# Designing a nanobody against a phage gp6-like head-tail connector protein

Our target is the phage gp6-like head-tail connector protein from Marinitoga: MVTIDNIKKIMPDEILDQLASDDVNTTDEVLQELIDNATNFINAIFLDFDENFKDEMIRNYVKKELYLNAGKIEEAQMIQESFNVAISQREKQKTSSAGKISYSSASQVFTNDELEKW

Our starting nanobody, numbered sequentially along its chain, is: QVKLEESGGGLVQAGGSLRLSCAASGRSISDYQMGWFRQTPGKERELVAAINSSGDKTHYADSVKGRFTISRDNAKSTVYLQMNSLKPEDTAVYYCAAIPVGLYKFYWGPGTQVTVSS

Modelled complex:
Amino acid sequence: MVTIDNIKKIMPDEILDQLASDDVNTTDEVLQELIDNATNFINAIFLDFDENFKDEMIRNYVKKELYLNAGKIEEAQMIQESFNVAISQREKQKTSSAGKISYSSASQVFTNDELEKW
Amino acid sequence: QVKLEESGGGLVQAGGSLRLSCAASGRSISDYQMGWFRQTPGKERELVAAINSSGDKTHYADSVKGRFTISRDNAKSTVYLQMNSLKPEDTAVYYCAAIPVGLYKFYWGPGTQVTVSS
């Protein structure tokens, strides 16, 4: 579904080499591990969502993890906020079509730090 | 808020079976996706299995596929993990988790120890 080539289409090779710096692994080895981890996590968390949404979330999760891996916290936080917005918009679409799920005060309590635990 | 409590852990010989239960109180779990995670000392919690709110979609970690089965009984507010063909590598504290729609804060039980001896 999401492949190394998919990531390379949205991020230049020079940036990927910088973000995926590792004394032991190649850029492709780092990317593949991040993709595998993100794929398992997103597929488990978004069981009721379509593959296009999940692929978008996997790509964004891998990008966030690349910046975190490189210690670029502010950039990772910006990607995380984009990610949270996409989730929120999709939850509104799901509730309008699928039935009754309330997001009111509970969703307002959660923060980016709580989401980063995963 | 939902309160979760796991049970059914214990000591079992390799090749044996255990069934874990997760009882929820405070709120119905019918609106929650549910999951089982496990953790060994010094490592982060890893996903074992997840099940959506209606119970018709599941996800399993590769290491447990074909051996473990997640199920739920929404009328009893209970989630189960049937663990067959247990291996010493399955030894861990097993945690039940309630996953709100989206990537908001997870609710965790206190965990139950599973020990698989050779």
């Amino acid at each position: 579904m999401v492949t190394i080539d998919n990531i390379k289409k949205i991020m230049p090779d020079e940036i990927l080499d910088q973000l995926a710096s590792d004394d032991v692994n190649t850029t492709d080895e780092v990317l593949q591990e991040l993709i595998d981890n993100a794929t398992n996590f997103i597929n488990a968390i978004f069981l009721d969502f379509d593959e296009n949404f999940k692929d978008e979330m996997i790509r964004n999760y891998v990008k966030k993890e690349l910046y975190l891996n490189a210690g670029k916290i502010e950039e990772a936080q910006m990607i995380q906020e984009s990610f949270n917005v996409a989730i929120s918009q999709r939850e509104k679409q799901k509730t309008s079509s699928a039935g009754k799920i309330s997001y009111s005060s509970a969703s307002q309590v959660f923060t980016n730090d709580e989401l980063e635990k995963w | 808020q939902v309160k979760l409590e796991e049970s059914g852990g214990g000591l079992v010989q390799a090749g044996g079976s255990l069934r874990l239960s997760c009882a929820a109180s405070g709120r119905s779990i019918s609106d929650y996706q549910m999951g089982w995670f496990r953790q060994t000392p010094g490592k982060e919690r890893e996903l074992v299995a997840a099940i959506n709110s209606s119970g018709d979609k599941t996800h399993y970690a590769d290491s447990v596929k074909g051996r473990f089965t997640i199920s739920r009984d929404n009328a009893k507010s209970t989630v189960y993990l049937q663990m067959n063909s247990l291996k010493p590598e399955d030894t861990a504290v097993y945690y039940c988790a309630a996953i709100p729609v989206g990537l908001y804060k997870f609710y965790w039980g206190p965990g139950t120890q599973v020990t698989v001896s050779s």

Every structure and binding change we discuss is a computer prediction rather than a measurement.

## Round 1: p.Ala50Asp

With p.Ala50Asp, the binder is expected to bind less tightly than the starting design, our first incumbent. The binder's Ala50, in CDR2, rests against target Ala44. The variant has no reliable placement, so we can only infer the reason: a snug contact between two methyl groups is probably a poor home for a larger, charged side chain. We keep alanine.

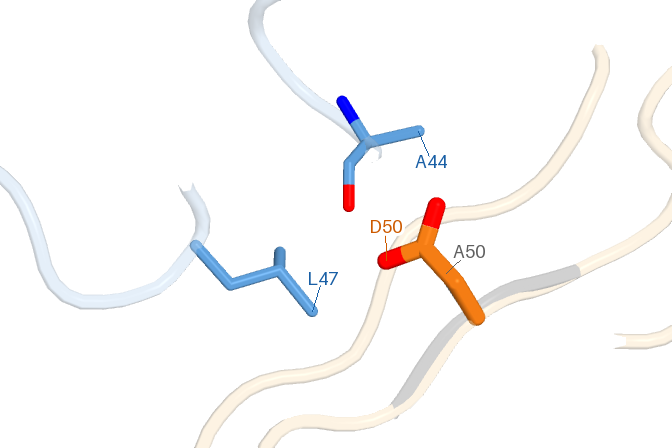
Here p.Ala50Asp is laid onto the incumbent's pose near target Ala44 and Leu47, with the old side chain gray, the new one orange and the target blue. Here and below, any dashes link polar atoms that lie close in one sampled model; the description keeps to bonds found in a majority of the models.

## Round 2: p.Val101Ile

Let's talk about p.Val101Ile. It leaves predicted binding about the same. The binder's Val101, in CDR3, lies against target Glu91, whereas isoleucine only grazes it. The pose shifts, and the binder's framework Phe37 loses target Trp118. The extra carbon brings no evident benefit, so valine stays.

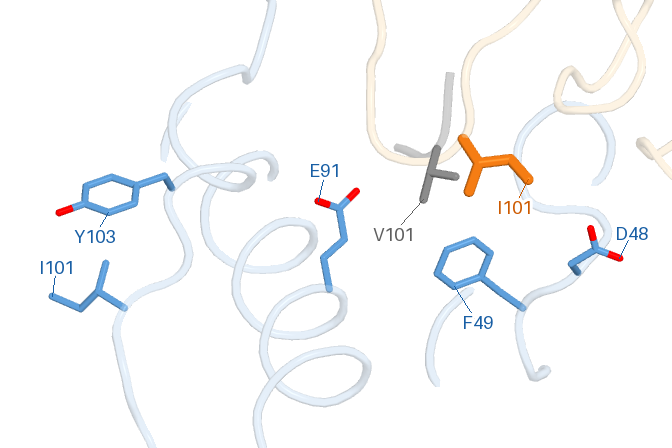
The p.Val101Ile swap is shown with target Asp48, Phe49 and Glu91.

## Round 3: p.Ile51Phe + p.Val101Leu + p.Phe106Glu

When introduced into this binder, p.Ile51Phe + p.Val101Leu + p.Phe106Glu is predicted to impair binding. In the incumbent, Ile51 of CDR2 brushes target Leu47, Val101 meets target Glu91, and Phe106 of CDR3 sits against target Ile45 and Trp118. The variant's position is uncertain. Putting a carboxylate between those last two hydrophobic partners looks costly, but three simultaneous swaps prevent us from assigning blame.

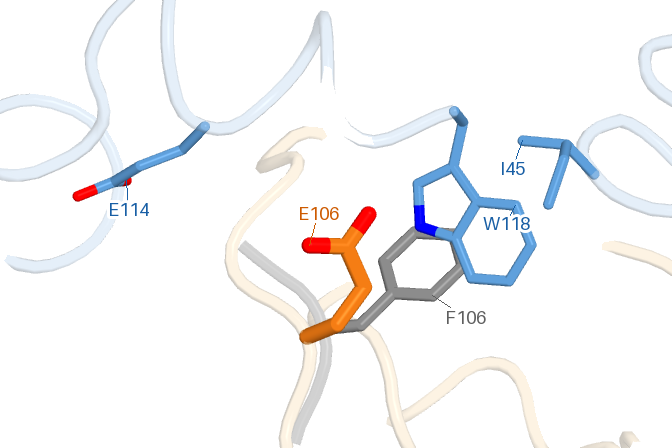
We see p.Phe106Glu overlaid on the incumbent's pose, near target Ile45, Glu114 and Trp118.

## Round 4: p.Gly102Arg + p.Tyr104Phe + p.Phe106Trp

With p.Gly102Arg + p.Tyr104Phe + p.Phe106Trp, we expect weaker binding. All three lie in CDR3, where the binder's Gly102 hydrogen-bonds through its backbone to target Glu91 and Tyr104 leans on the same glutamate. Arginine might seem a natural partner for it, yet no convincing complex emerges. Added bulk at 102 and 106 may disturb the loop, or the tyrosine hydroxyl may matter.

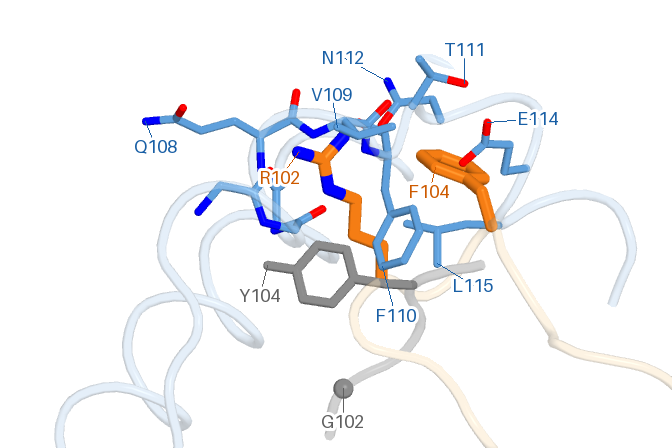
The swaps p.Tyr104Phe and p.Gly102Arg are laid onto the incumbent's pose, beside the target stretch from Ser105 to Asn112.

## Round 5: p.Asn52His + p.Val101Ala + p.Gly102Thr

Let's talk about p.Asn52His + p.Val101Ala + p.Gly102Thr. It hurts predicted binding. The binder's Asn52, in CDR2, contacts target Leu47 and hydrogen-bonds to target Asp48, and histidine may not reproduce that geometry. The other two swaps alter residues that hold target Glu91. With no dependable pose, we cannot separate these possibilities.

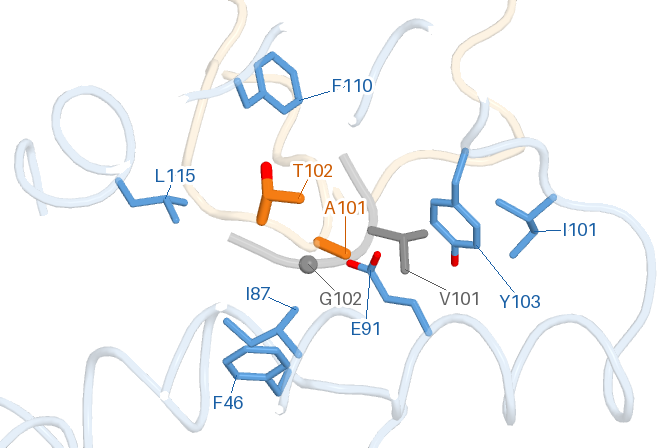
Here p.Gly102Thr and p.Val101Ala are superimposed on the incumbent's pose, with target Phe46, Ile87 and Glu91.

## Round 6: p.Thr58Phe

When introduced into this binder, p.Thr58Phe has essentially no predicted effect on binding. Threonine at this CDR2 position only skims target Leu47, and phenylalanine does likewise, although the pose moves. The position seems too peripheral for a ring to find useful surface. We keep the incumbent.

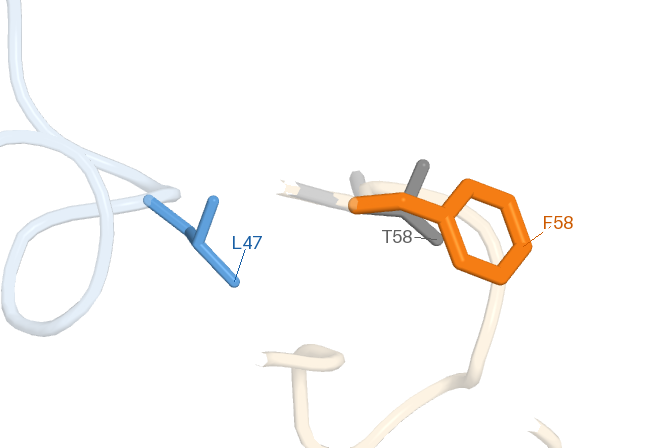
The p.Thr58Phe swap appears beside target Leu47.

## Round 7: p.Asn52Tyr + p.Gly102Ile + p.Leu103Thr

With p.Asn52Tyr + p.Gly102Ile + p.Leu103Thr, the binder is expected to hold on less tightly. The swaps replace the asparagine bonded to target Asp48, the glycine bonded to target Glu91, and a CDR3 leucine nestled against target Ile45 and Phe46. The variant cannot be placed with confidence. Lost hydrogen bonds, a stiffer loop and reduced hydrophobic contact are all plausible causes.

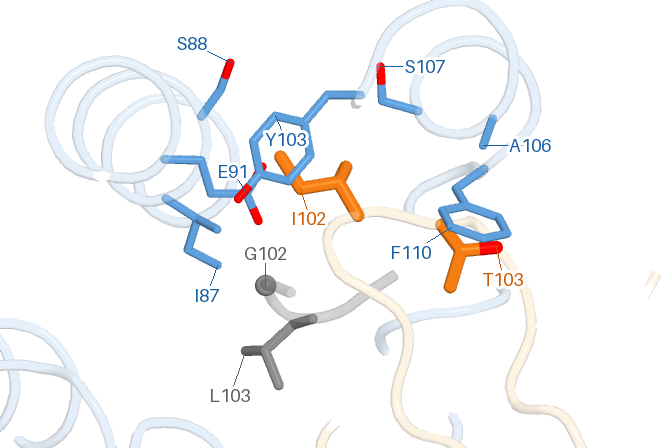
We see p.Leu103Thr and p.Gly102Ile laid onto the incumbent's pose, near target Ile87, Ser88 and Glu91.

## Round 8: p.Pro100Leu

Let's talk about p.Pro100Leu. It greatly helps predicted binding, and the variant becomes our incumbent. Neither proline nor leucine at this CDR3 position keeps a steady contact with the target, so the effect looks indirect. Proline restricts the backbone, and replacing it may let the loop settle differently.

The pose does shift. The binder's Phe37 trades target Trp118 for Phe41, and its Val101 gains target Phe46. The binder's Tyr104 now lies among target Phe41, Phe46, Phe83 and Ile87, an appealing setting for an aromatic ring. The gain comes despite the binder's framework Glu44 approaching the like charge of target Glu65.

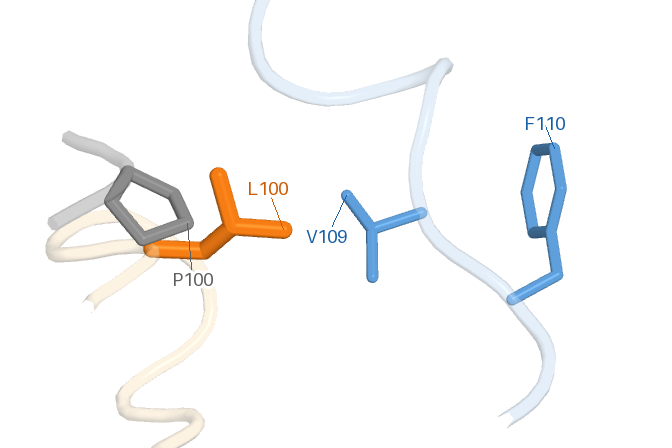
The p.Pro100Leu swap is shown with target Val109 and Phe110.

## Round 9: p.Leu100Lys + p.Tyr104Asn + p.Phe106Ala

When introduced into this new incumbent, p.Leu100Lys + p.Tyr104Asn + p.Phe106Ala severely impairs predicted binding. We remove the binder's Tyr104 ring from its hydrophobic cluster and its Phe106 ring from target Phe41 and Ile45. No trustworthy pose remains. Small replacements probably cannot cover that surface, though the lysine at 100 could also upset the loop.

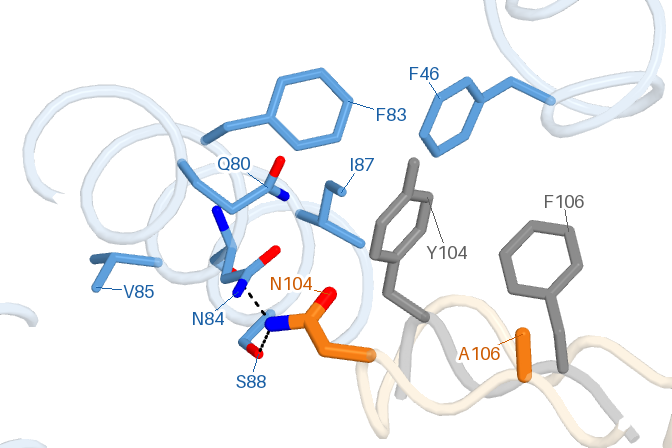
Here p.Tyr104Asn and p.Phe106Ala appear with target Phe46, Phe83, Asn84 and Ile87.

## Round 10: p.His59Tyr

With p.His59Tyr, binding is expected to weaken. The binder's His59, in CDR2, hydrogen-bonds to both the backbone and side chain of target Asn40 while touching Asn43 and Ala44. Tyrosine keeps most of this but loses the backbone bond.

Elsewhere, the binder's framework Leu47 loses its own backbone bond to target Asn40, and its Lys57 leaves target Leu47. The binder's Glu44 moves away from target Glu65, but that relief is apparently not enough. The compact histidine seems to fit this polar spot better.

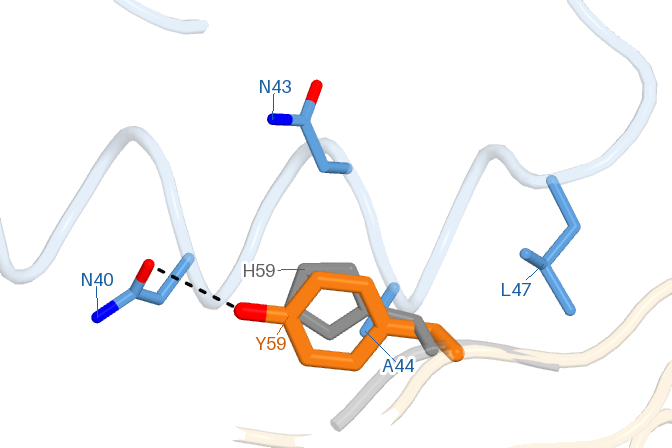
The p.His59Tyr swap is shown with target Asn40, Asn43, Ala44 and Leu47.

## Round 11: p.Asp31Ser + p.Lys57Tyr + p.Tyr107Leu

Let's talk about p.Asp31Ser + p.Lys57Tyr + p.Tyr107Leu. It badly hurts predicted binding. The binder's Asp31 in CDR1 and Tyr107 in CDR3 have no lasting target contacts, but Lys57 in CDR2 lies along target Leu47 and forms a salt bridge with Asp48. Tyrosine cannot supply that charge. This is the obvious suspect, though the swaps come together and the variant's placement is unresolved.

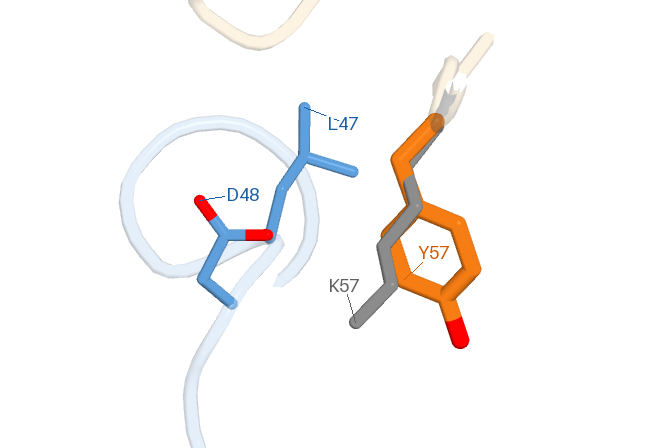
We see p.Lys57Tyr overlaid on the incumbent's pose, beside target Leu47 and Asp48.

## Round 12: p.Lys57Arg + p.Leu100Tyr + p.Tyr104Glu

When introduced into this binder, p.Lys57Arg + p.Leu100Tyr + p.Tyr104Glu is predicted to impair binding sharply. Arginine preserves the charge that pairs with target Asp48, but glutamate replaces the ring surrounded by target phenylalanines and Ile87. Burying a charge there would be expensive. Still, we have no credible pose, and the other two swaps may contribute.

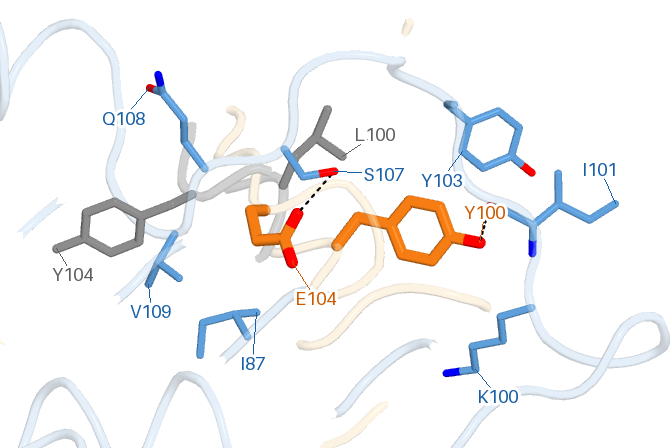
The swaps p.Tyr104Glu and p.Leu100Tyr appear with target Ile87, Lys100, Ile101 and Tyr103.

## Round 13: p.Ile51Leu + p.Val101Leu + p.Gly102Lys

With p.Ile51Leu + p.Val101Leu + p.Gly102Lys, the binder is expected to bind far less tightly. Position 51 still just brushes target Leu47. At 101, leucine keeps target Phe46 but exchanges Phe49 for Ile45. Glycine at 102 grazes target Ile87 and Glu91, while lysine grazes only Glu91 and forms no salt bridge. These modest changes do not readily explain so large a drop.

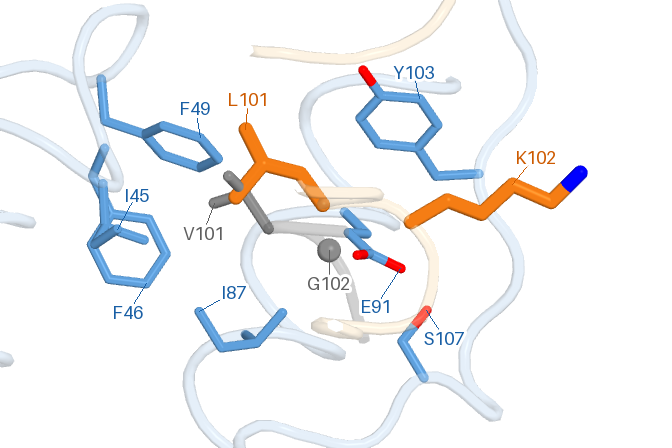
Here p.Val101Leu and p.Gly102Lys are shown with target Ile45, Phe46, Phe49 and Glu91.

## Round 14: p.His59Arg + p.Leu100Ala + p.Tyr107Phe

Let's talk about p.His59Arg + p.Leu100Ala + p.Tyr107Phe. It does major harm to predicted binding and leaves the pose in doubt. Of the three original residues, only His59 steadily engages the target, and a long arginine may miss its hydrogen bonds to target Asn40. But position 100 has already mattered without direct contact, so alanine there is also a suspect.

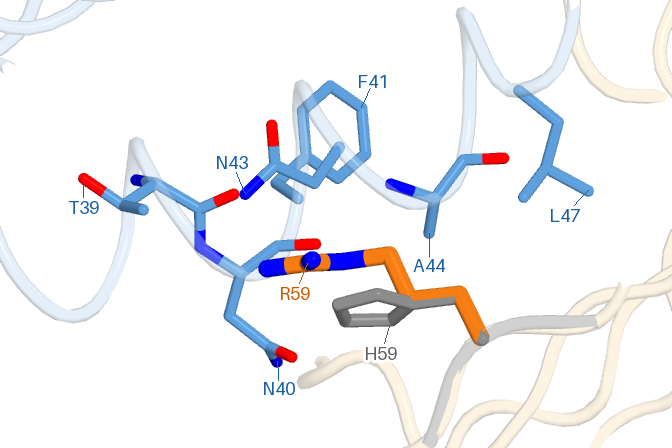
The p.His59Arg swap is laid onto the incumbent's pose, near target Asn40, Asn43 and Ala44.

## Round 15: p.Val101Met

When introduced into this binder, p.Val101Met greatly impairs predicted binding. Methionine keeps valine's partners, target Phe46 and Phe49, and also reaches Ile45 and Glu91. However, the pose shifts, and the binder's Leu47 loses its backbone bond to target Asn40. Touching more residues need not mean fitting better: the longer, flexible side chain may displace the binder.

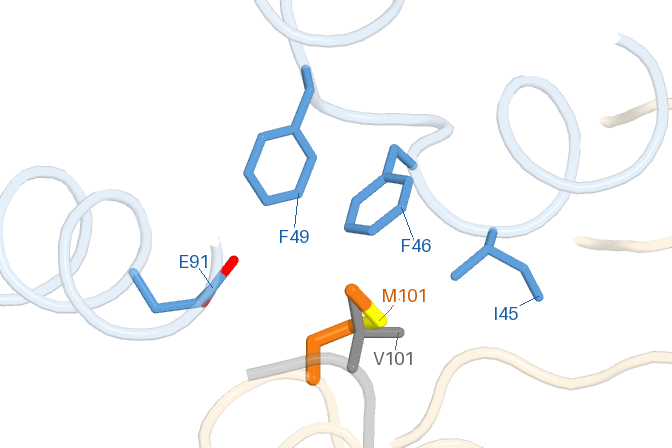
We see p.Val101Met among target Ile45, Phe46, Phe49 and Glu91.

## Round 16: p.Gln33Lys + p.Gly102Glu + p.Leu103Arg

With p.Gln33Lys + p.Gly102Glu + p.Leu103Arg, we expect much weaker binding. The binder's Gln33, in CDR1, hydrogen-bonds to the backbone of target Ala44 and Ile45 and touches target Leu47. Lysine gives this up for a salt bridge with target Asp48. Glutamate at 102 presses against the like-charged target Glu91, and arginine at 103 merely skims target Ser105.

As the pose shifts, the binder's His59 takes over from Lys57 at target Leu47. The lost backbone bonds and new repulsion plausibly outweigh the salt bridge.

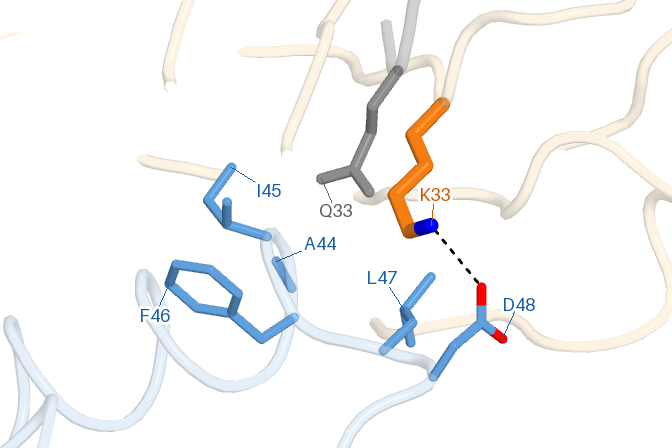
The p.Gln33Lys swap is shown with the target stretch from Ala44 to Asp48.

## Round 17: p.Ser53Arg + p.Gly102Ser + p.Leu103Lys

Let's talk about p.Ser53Arg + p.Gly102Ser + p.Leu103Lys. It helps predicted binding, and all three swaps enter the incumbent. Serine at 102 settles against target Glu91, which glycine only grazed. Positions 53, in CDR2, and 103 have no steady target contact before or after. A small polar side chain may suit the spot beside Glu91, and added positive charge may complement this acidic target, but we cannot credit any single swap.

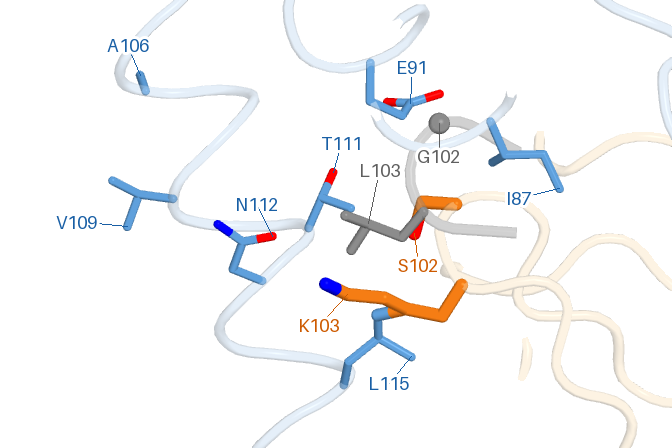
Here p.Gly102Ser and p.Leu103Lys appear with target Ile87, Glu91, Ala106 and Val109.

## Round 18: p.Asp31Glu + p.Ser102Asp + p.Tyr104Leu

When introduced into this binder, p.Asp31Glu + p.Ser102Asp + p.Tyr104Leu is predicted to weaken binding. Position 31 stays out of contact. Aspartate at 102 still meets target Glu91, though with an unpromising negative charge. Leucine at 104 keeps target Phe83 and Ile87 but loses Phe41 and Phe46.

The pose shifts, the binder's Ile99 in CDR3 leaves target Ile45, and its Glu44 moves away from target Glu65. Leucine, although hydrophobic, may be too small to span the cluster.

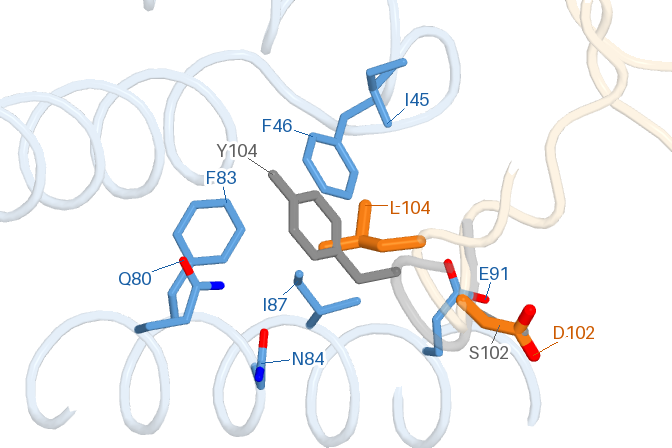
The swaps p.Tyr104Leu and p.Ser102Asp are shown with target Phe46, Phe83, Ile87 and Glu91.

## Round 19: p.Arg27His

With p.Arg27His, the binder is expected to bind about as tightly as before. Neither side chain at this CDR1 position makes a persistent target contact, which fits the neutral outcome. The incumbent keeps its arginine.

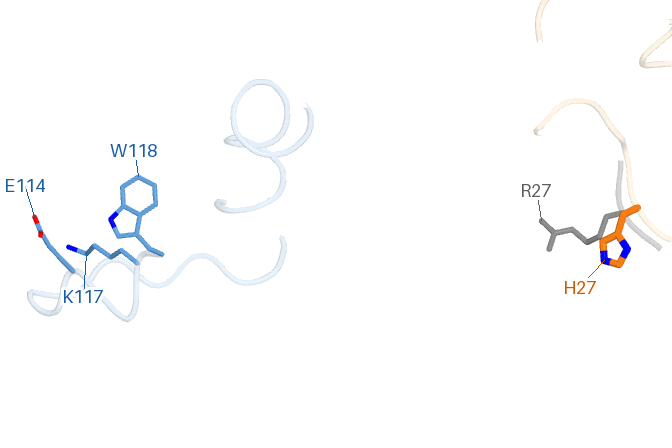
We see p.Arg27His with target Glu114, Lys117 and Trp118.

## The resulting design

Our best design comes from round 17 and carries p.Ser53Arg + p.Pro100Leu + p.Gly102Ser + p.Leu103Lys. It is predicted to bind far better than the start, although its modelled interface is only moderately confident.

Its sequence is: QVKLEESGGGLVQAGGSLRLSCAASGRSISDYQMGWFRQTPGKERELVAAINRSGDKTHYADSVKGRFTISRDNAKSTVYLQMNSLKPEDTAVYYCAAILVSKYKFYWGPGTQVTVSS

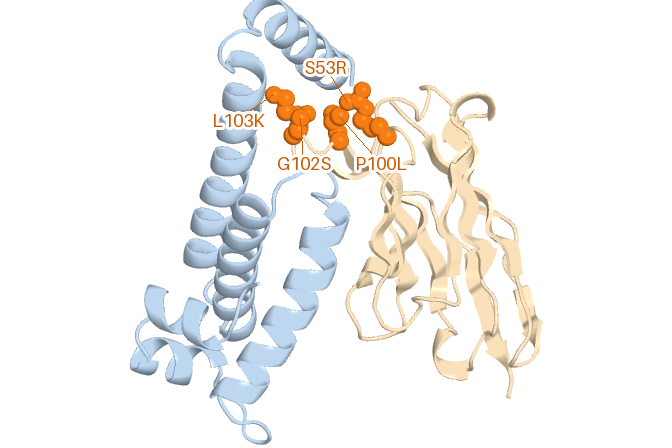
The whole final complex shows the target in pale blue, the binder in pale orange and the side chains that differ from the start as orange spheres.

## What this target wants

The predictions favor covering the target's hydrophobic patch of Phe41, Ile45, Phe46, Phe49, Phe83 and Ile87. The binder does this with aromatic rings at Phe37, Tyr104 and Phe106, supported by Ile99 and a compact Val101. Leucine in place of proline at 100 gives the largest predicted gain, apparently by letting CDR3 sit differently.

Around that patch, the predictions favor well-placed polar groups on the binder: Gln33 for the backbone of target Ala44 and Ile45, His59 for target Asn40, and Asn52 and a positive Lys57 for target Asp48. A small Ala50 suits target Ala44, and a small, neutral Ser102 appears to suit target Glu91. Arg53 and Lys103 accompany that serine, with their own contributions unknown.

Single swaps argue against aspartate at binder position 50, tyrosine at 59 and methionine at 101. More tentatively, combined swaps argue against removing the rings at 104 and 106, giving up the hydrogen bonds at 33 and 52, or putting a bulky or acidic residue at 102. Above all, the predictions favor hydrophobic side chains that fill the patch without pulling the surrounding hydrogen bonds apart.